The starting design is a three-helix minibinder of 85 residues, modelled against a Rhodanobacter antitoxin Xre/MbcA/ParS-like toxin-binding domain-containing protein.

Starting binder: SFERDAVDEFAKFMEKYVDKIDDEIKKIVDENEDKSAEEIKKKILEFVEKFAEEKQKEQAKISPLPGAHKELYKLFVKLYRKELS

Target: MRLQARKMKGGIKSKNSAVRKMVVKTVTRRILKPLRHVEALEAVRSGLLPQELNILIERGYARAELVRLVGPRSTIERKLSGSIRLDLQESDRLARLSRIIAKAEAVFGNAEKARHWMERPSSRLPRGESPLSLLDTDGGTQVVTERLLQIEHGIFA

Predicted starting complex, target first:
Amino acid sequence: MRLQARKMKGGIKSKNSAVRKMVVKTVTRRILKPLRHVEALEAVRSGLLPQELNILIERGYARAELVRLVGPRSTIERKLSGSIRLDLQESDRLARLSRIIAKAEAVFGNAEKARHWMERPSSRLPRGESPLSLLDTDGGTQVVTERLLQIEHGIFA
Amino acid sequence: SFERDAVDEFAKFMEKYVDKIDDEIKKIVDENEDKSAEEIKKKILEFVEKFAEEKQKEQAKISPLPGAHKELYKLFVKLYRKELS
Repeated sequence: MRLQARKMKGGIKSKNSAVRKMVVKTVTRRILKPLRHVEALEAVRSGLLPQELNILIERGYARAELVRLVGPRSTIERKLSGSIRLDLQESDRLARLSRIIAKAEAVFGNAEKARHWMERPSSRLPRGESPLSLLDTDGGTQVVTERLLQIEHGIFA
Repeated sequence: SFERDAVDEFAKFMEKYVDKIDDEIKKIVDENEDKSAEEIKKKILEFVEKFAEEKQKEQAKISPLPGAHKELYKLFVKLYRKELS
């Protein structure tokens, strides 16, 4: 009887010991490690949902310009209306656009100021275009990024 | 690539909370030592799921790609569930 109780109690102790070992090994840090990067990359590679683009539209950016920056108008408009995932090229273009806008918001400290700056044509930019319109090329994107860094570091202050 | 950037942003944001999550899990284990391992794992998962939901909403406020980050929070919870199985 007593030996049976010890054996059962030992089994319960062993199960709780396994849970404690899990906690001591800092499970959360292990889960966040690069060892799982392939699964994380695959989770994101399914493509961005049009909701990511709708966020920018709701912030007041001109829909037609946002669509033009992501892909062919008829293709992007169809995907927006049907909630269809963007392909990888469309997703890369949207991600680039969103990050530049987020950088502008951080630099100006205000979303409306950032949007006005992004949409305002400027003689200090190539062809007098707006920062937003320049994001259709890698070269234009680099120019806008460099301009935001200059503003952030007070070169024009 | 946007995929790697989203993963790196997620990891950087969550890094701030690693110790807090592990401390709360240790508290759950300590407070439930008389419970079965299954009950303890269930309580841990309930905490992790709620924490992930809260942090997903918090990160979404500053994220350029909140939908991509939302998928990573789902994966985070899935990996936790698998680890506790």

The binder's first and third helices lie along the target's helices. Binder Phe2 nestles among target Val44, Leu48 and Leu88, binder Phe76 and Tyr80 cover target Thr28 and Ile31, and the loop before the third helix hydrogen-bonds to target Glu52. All structures and binding effects here are computed, not measured. Each mutant edits the working design, the best binder so far.

## Positions 6 and 84

Does A6L/L84Y weaken the interaction? No, it is predicted to tighten. In the first helix, Leu6 packs against target Val44, which alanine only grazed. At the binder's far end, Tyr84 keeps leucine's contact with target Met22. Better hydrophobic filling may explain the gain, and both edits enter the working design.

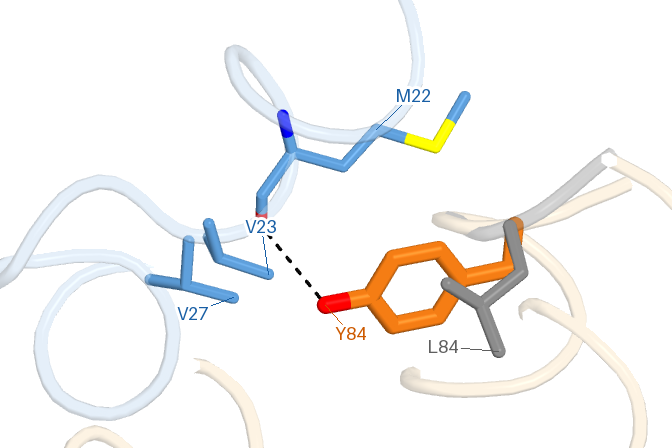
L84Y near target Met22, Val23 and Val27, with the old side chain gray, the new one orange and target residues blue. Only one of the repeated predictions is pictured each time, with dashes for its possible hydrogen bonds; the discussion ignores those that don't recur across predictions.

## Positions 71 and 75

If the binder carried E71D/L75K, would it bind more strongly? No, predicted binding weakens. In the third helix, Asp71 trades contact with target Ala43 for a salt bridge to Arg85. Lys75 keeps target Leu35 but loses Glu39 and Ala40, suggesting that a charge suits this patch less than leucine.

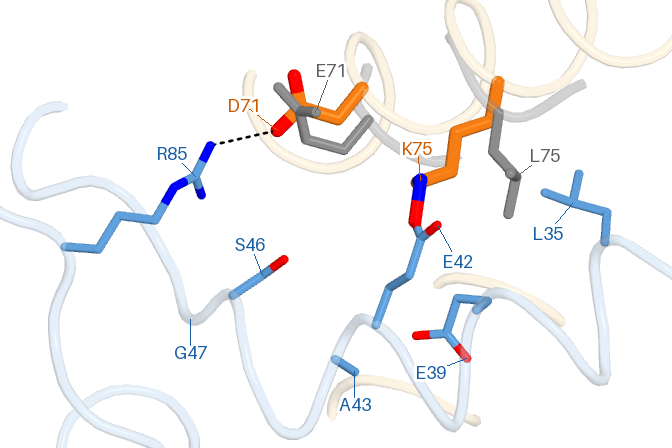
L75K/E71D near target Leu35, Glu39, Ala43 and Arg85.

## Positions 67 and 71

What is the impact of G67H/E71Q on binding? Negative, the model suggests. In the loop, His67 keeps glycine's backbone hydrogen bond to target Glu52 and adds packing on Gln51 and Glu52. Gln71 loses its charge but touches target Gly47 as well as Ala43. These added contacts don't explain the decline.

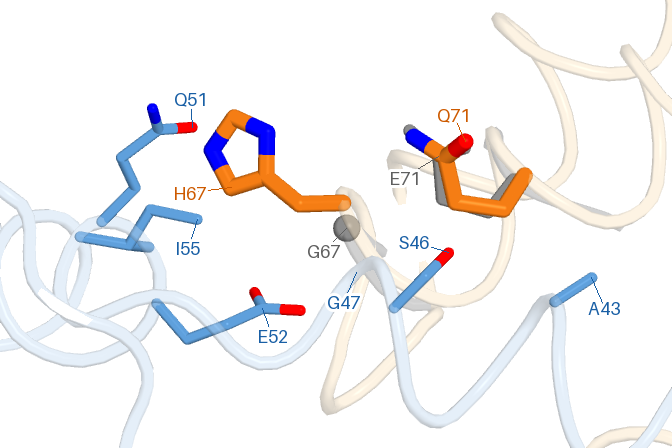
G67H/E71Q beside target Ala43, Gly47, Gln51 and Glu52.

## Positions 4 and 76

Can I order R4H/F76A without worrying about binding? No, a large drop is predicted. His4 gains packing on target Leu41, but Ala76 retains only Leu35 from a target patch that also includes Thr28, Ile31 and Leu32. Removing the ring probably leaves a hydrophobic gap.

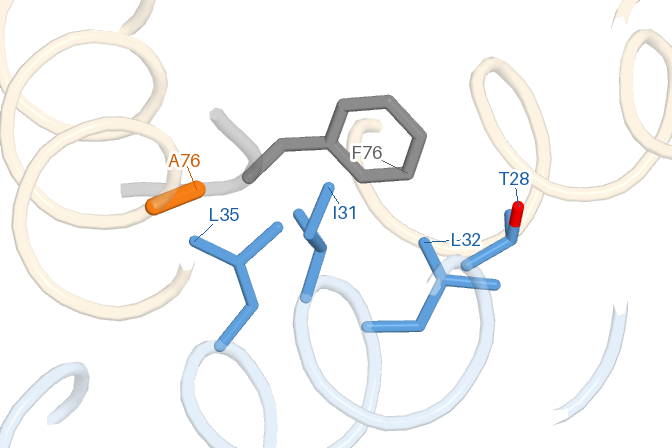
F76A facing target Thr28, Ile31, Leu32 and Leu35.

## Positions 15 and 26

Would E15Q/K26L bind less well than the working design? Yes, by prediction. Neutral Gln15 loses the salt bridge to target Arg29, while Leu26 reaches target Leu3 and Arg20 where lysine had no steady partner. Either first-helix edit could be responsible.

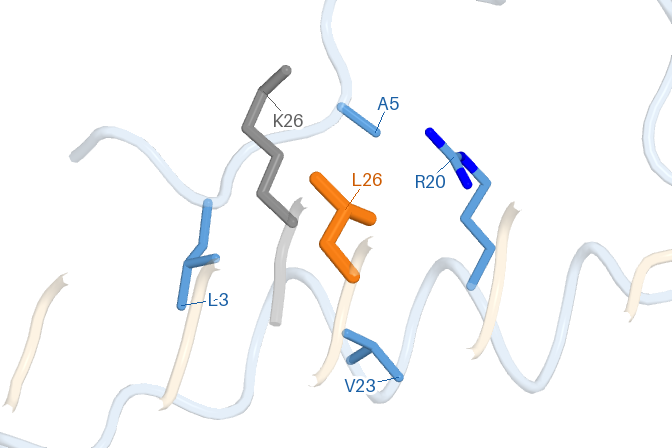
K26L near target Leu3, Arg20 and Val23.

## Positions 11 and 80

Does A11S/Y80H weaken the interaction? Yes, sharply in the model, which cannot place this mutant reliably. Binder Ala11 normally rests on target Arg36, while Tyr80 covers target Val27, Thr28 and Ile31 and hydrogen-bonds to Thr28. A smaller, more polar histidine may struggle to do both jobs.

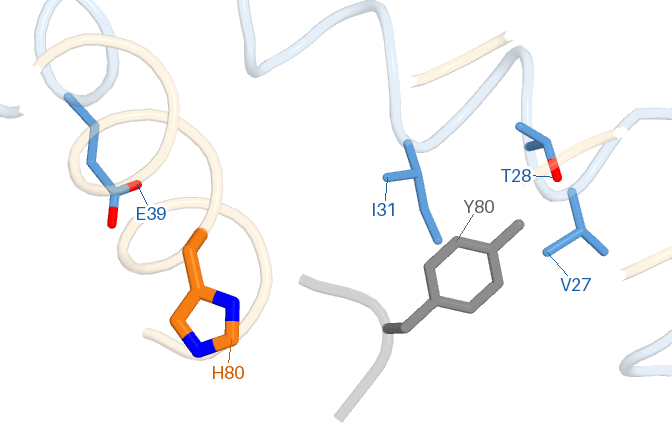
Y80H overlaid on the working design's pose, near target Val27, Thr28 and Ile31.

## Positions 59 and 67

Would Q59L/G67H strengthen binding? Yes, it is expected to. His67 again adds packing on target Gln51 and Glu52 while keeping the backbone bond. Position 59, in the second helix, has no steady target contact before or after, so any effect is presumably indirect. Histidine's different fortunes suggest that its companion edit matters. Both edits are kept.

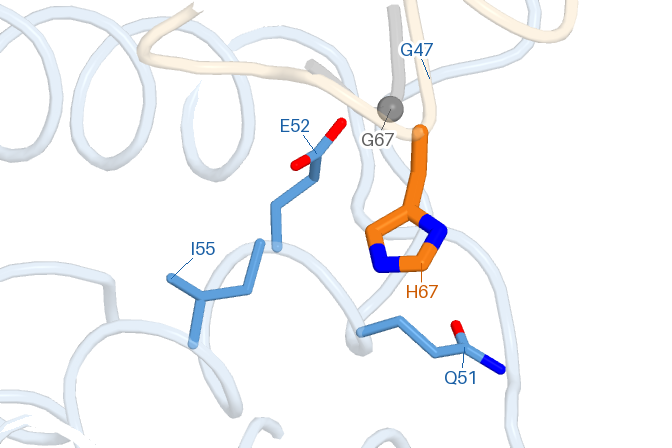
G67H beside target Gln51, Glu52 and Ile55.

## Positions 75 and 79

How does L75F/L79W affect binding? Very negatively, the prediction says, and no dependable pose emerges. The binder's two leucines share target Leu35, with Leu75 also on Ala40 and Leu79 on Ile31. Bulky rings may overcrowd this stretch.

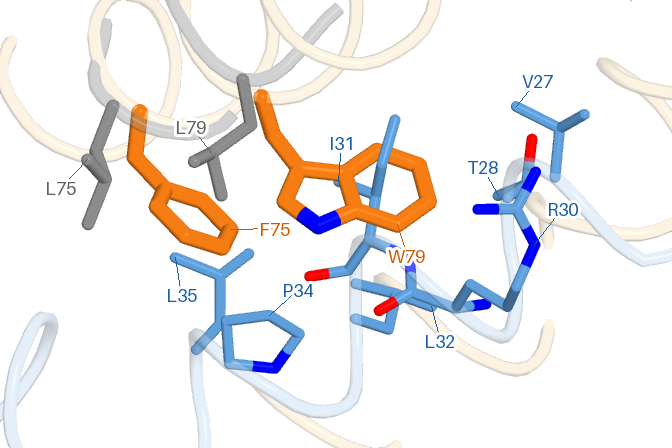
L79W/L75F superimposed on the working pose, near target Ile31, Pro34 and Leu35.

## Positions 18 and 67

Is V18I/H67N safe to order? No, predicted binding falls steeply and the placement is uncertain. Binder Val18 packs on target Thr28 and Arg29, where isoleucine might be too large. Asparagine also removes the ring that lay against target Gln51 and Glu52, so the cause is unresolved.

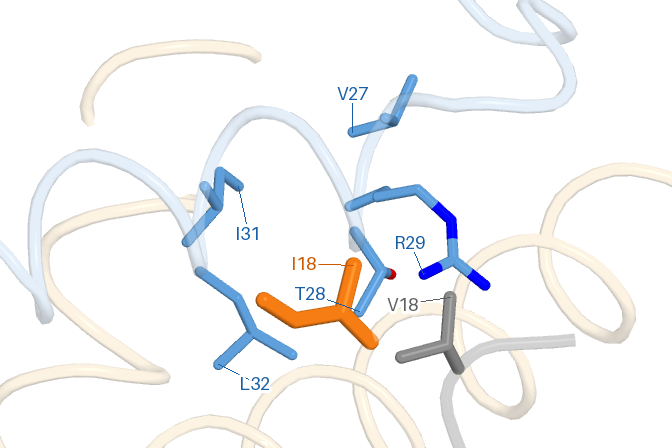
V18I laid onto the working pose, near target Thr28 and Arg29.

## Positions 71 and 72

Would E71Y/L72F bind less well? Yes, far less well in the model, with no trustworthy pose. In the working design, Glu71 pairs with target Arg85 and Leu72 packs on target Val44. The aromatic replacements remove that charge and may crowd the helix.

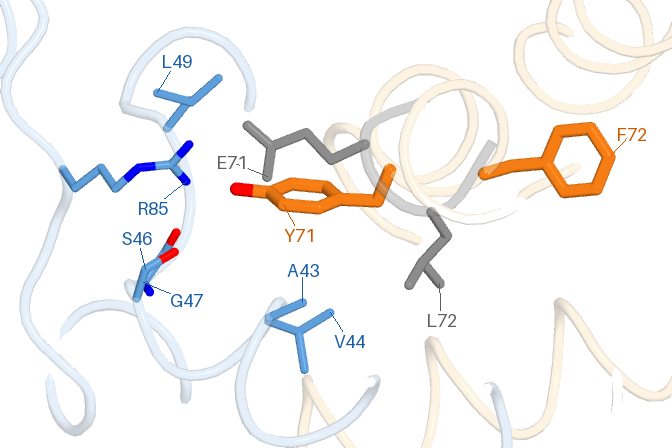
E71Y/L72F overlaid on the working pose, near target Val44 and Arg85.

## Positions 25 and 71

Does I25V/E71M weaken the interaction? Yes, a large loss is predicted, again without a reliable pose. Binder Ile25 only brushes target Met22, though shortening it could disturb the binder's own packing. Methionine cannot replace Glu71's salt bridge to target Arg85.

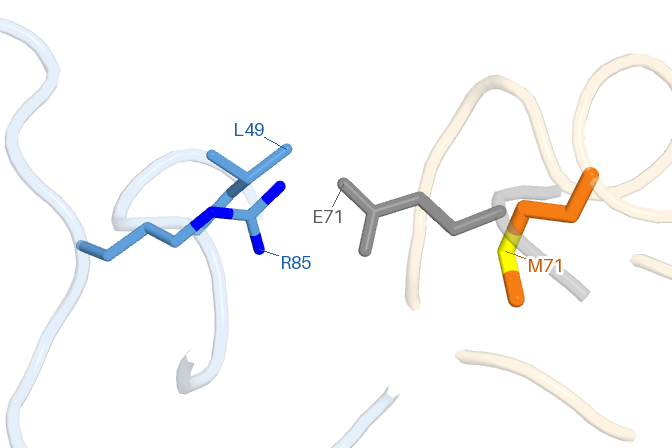
E71M superimposed on the working pose, beside target Leu49 and Arg85.

## Positions 2 and 15

Would F2Y/E15K make binding stronger? No, predicted binding stays about the same, and neither edit is kept. Tyr2 preserves phenylalanine's packing and gains hydrogen bonds to target Asp92 and the Val44 backbone. Lys15 loses the bridge to target Arg29. The effects may cancel, or both may be small.

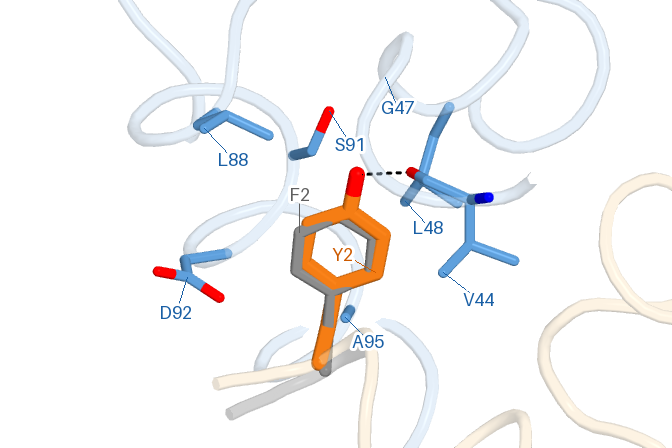
F2Y among target Val44, Leu48, Leu88 and Asp92.

## Positions 5 and 26

What impact does D5Y/K26V have? A positive one, as modelled. Tyr5 packs on target Arg99, which aspartate hardly reached, although binder Glu9 loses its bridge to that arginine. Val26 keeps target Val23 and adds Lys7. Both target basic residues offer flat or greasy surfaces, which may suit these uncharged side chains. The pair is carried forward.

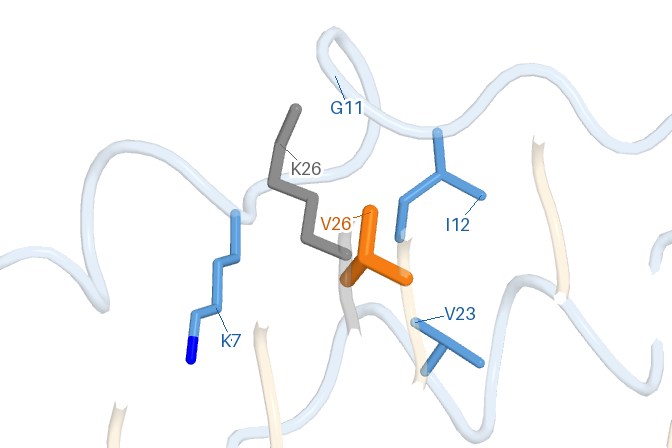
K26V near target Lys7 and Val23.

## Positions 64 and 84

Can I order P64L/Y84L without risking binding? No, it is predicted to drop. Leu64 reaches target Leu56 and Ile101 but leaves Arg99, and Leu84 only skims target Met22. The binder shifts, losing packing on target Leu35 and Arg36. Proline's rigidity may have helped position the loop.

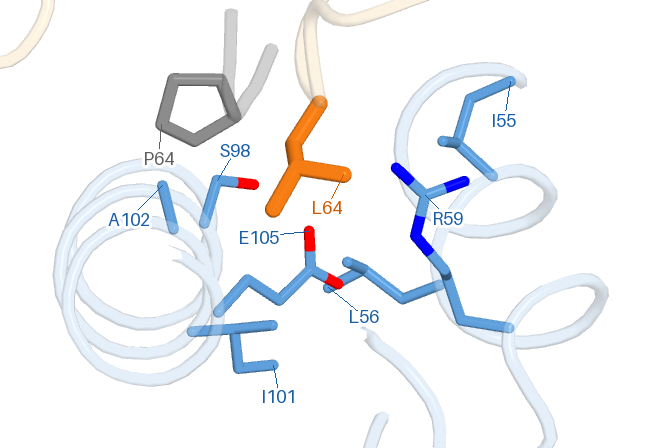
P64L near target Leu56, Ser98, Ile101 and Ala102.

## Positions 2 and 36

Would F2L/S36L bind less well? Yes, much less by prediction, and its pose is unclear. Binder Ser36, in a loop, merely grazes target Asn16, whereas Phe2 fills a pocket lined by target Leu48, Leu88 and Ser91. Since tyrosine fitted there, losing the ring is the likelier cause.

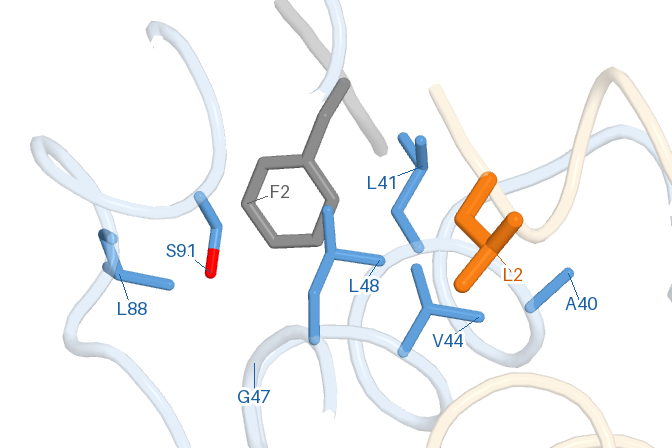
F2L overlaid on the working pose, near target Leu48, Leu88 and Ser91.

## Positions 5 and 67

Does Y5D/H67G weaken the interaction? Yes, greatly in the model. Restoring these starting residues removes the ring packing on target Arg99, Gln51 and Glu52. Gly67 keeps the backbone bond, and new salt bridges appear elsewhere, but they apparently cannot compensate. At least one ring seems important.

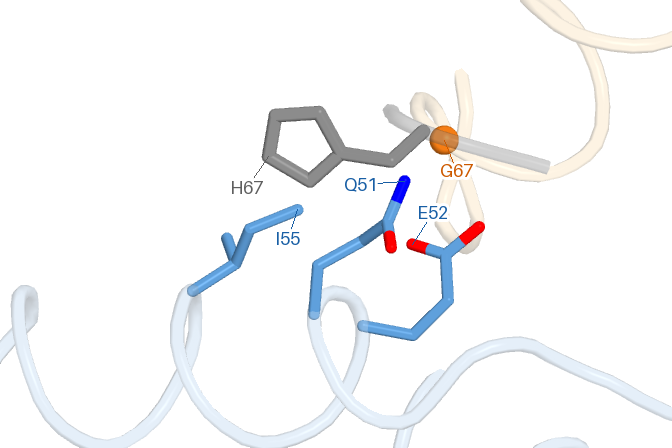
H67G beside target Gln51, Glu52 and Ile55.

## Positions 15 and 80

Would E15S/Y80I strengthen binding? No, it is expected to weaken. Ser15 gives up bridges to target Arg29 and Arg36. Ile80 loses the hydrogen bond to target Thr28 and only just reaches Ile31, and the binder shifts. Hydrophobicity alone may not replace tyrosine's reach and hydroxyl.

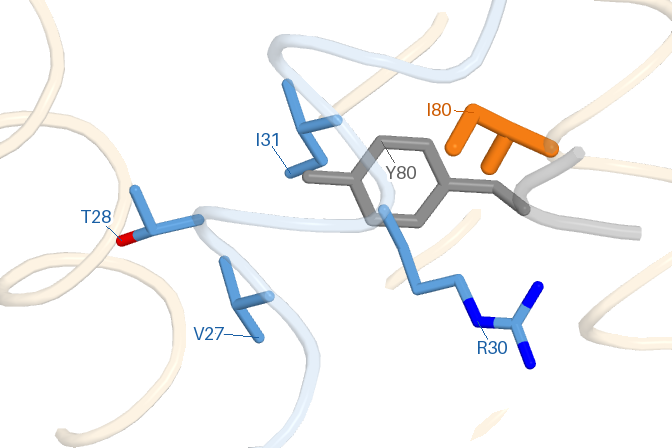
Y80I near target Val27, Thr28 and Ile31.

## What the target favors

The best design carries D5Y/A6L/K26V/Q59L/G67H/L84Y. It has a confidently modelled interface and is predicted to bind far better than the start.

Final binder: SFERYLVDEFAKFMEKYVDKIDDEIVKIVDENEDKSAEEIKKKILEFVEKFAEEKQKELAKISPLPHAHKELYKLFVKLYRKEYS

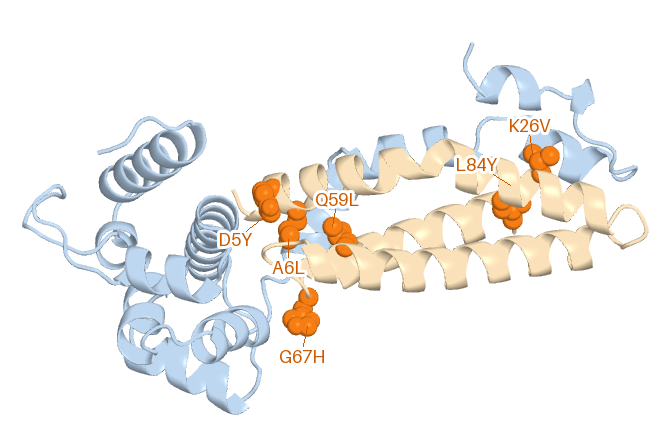
The final complex, with the target pale blue, the binder pale orange and changed side chains as orange spheres.

Since every edit came paired, preferences at single positions are inferences. The predictions favor an aromatic ring at binder position 2 for the target's Leu48 and Leu88 pocket, with Phe76 and Tyr80 over target Thr28 and Ile31. Around these, they favor leucines at binder positions 6, 72, 75 and 79, Tyr5 against target Arg99, Val26 by target Val23 and Tyr84 on target Met22. The binder loop does best with Pro64 and with His67 against target Gln51 and Glu52.

They also favor keeping binder Glu71, since every mutant replacing it fared worse, while the case for Glu15 near target Arg29 is weaker. Avoid shrinking the aromatic anchors, crowding the third helix with more rings or putting a charge at binder position 75.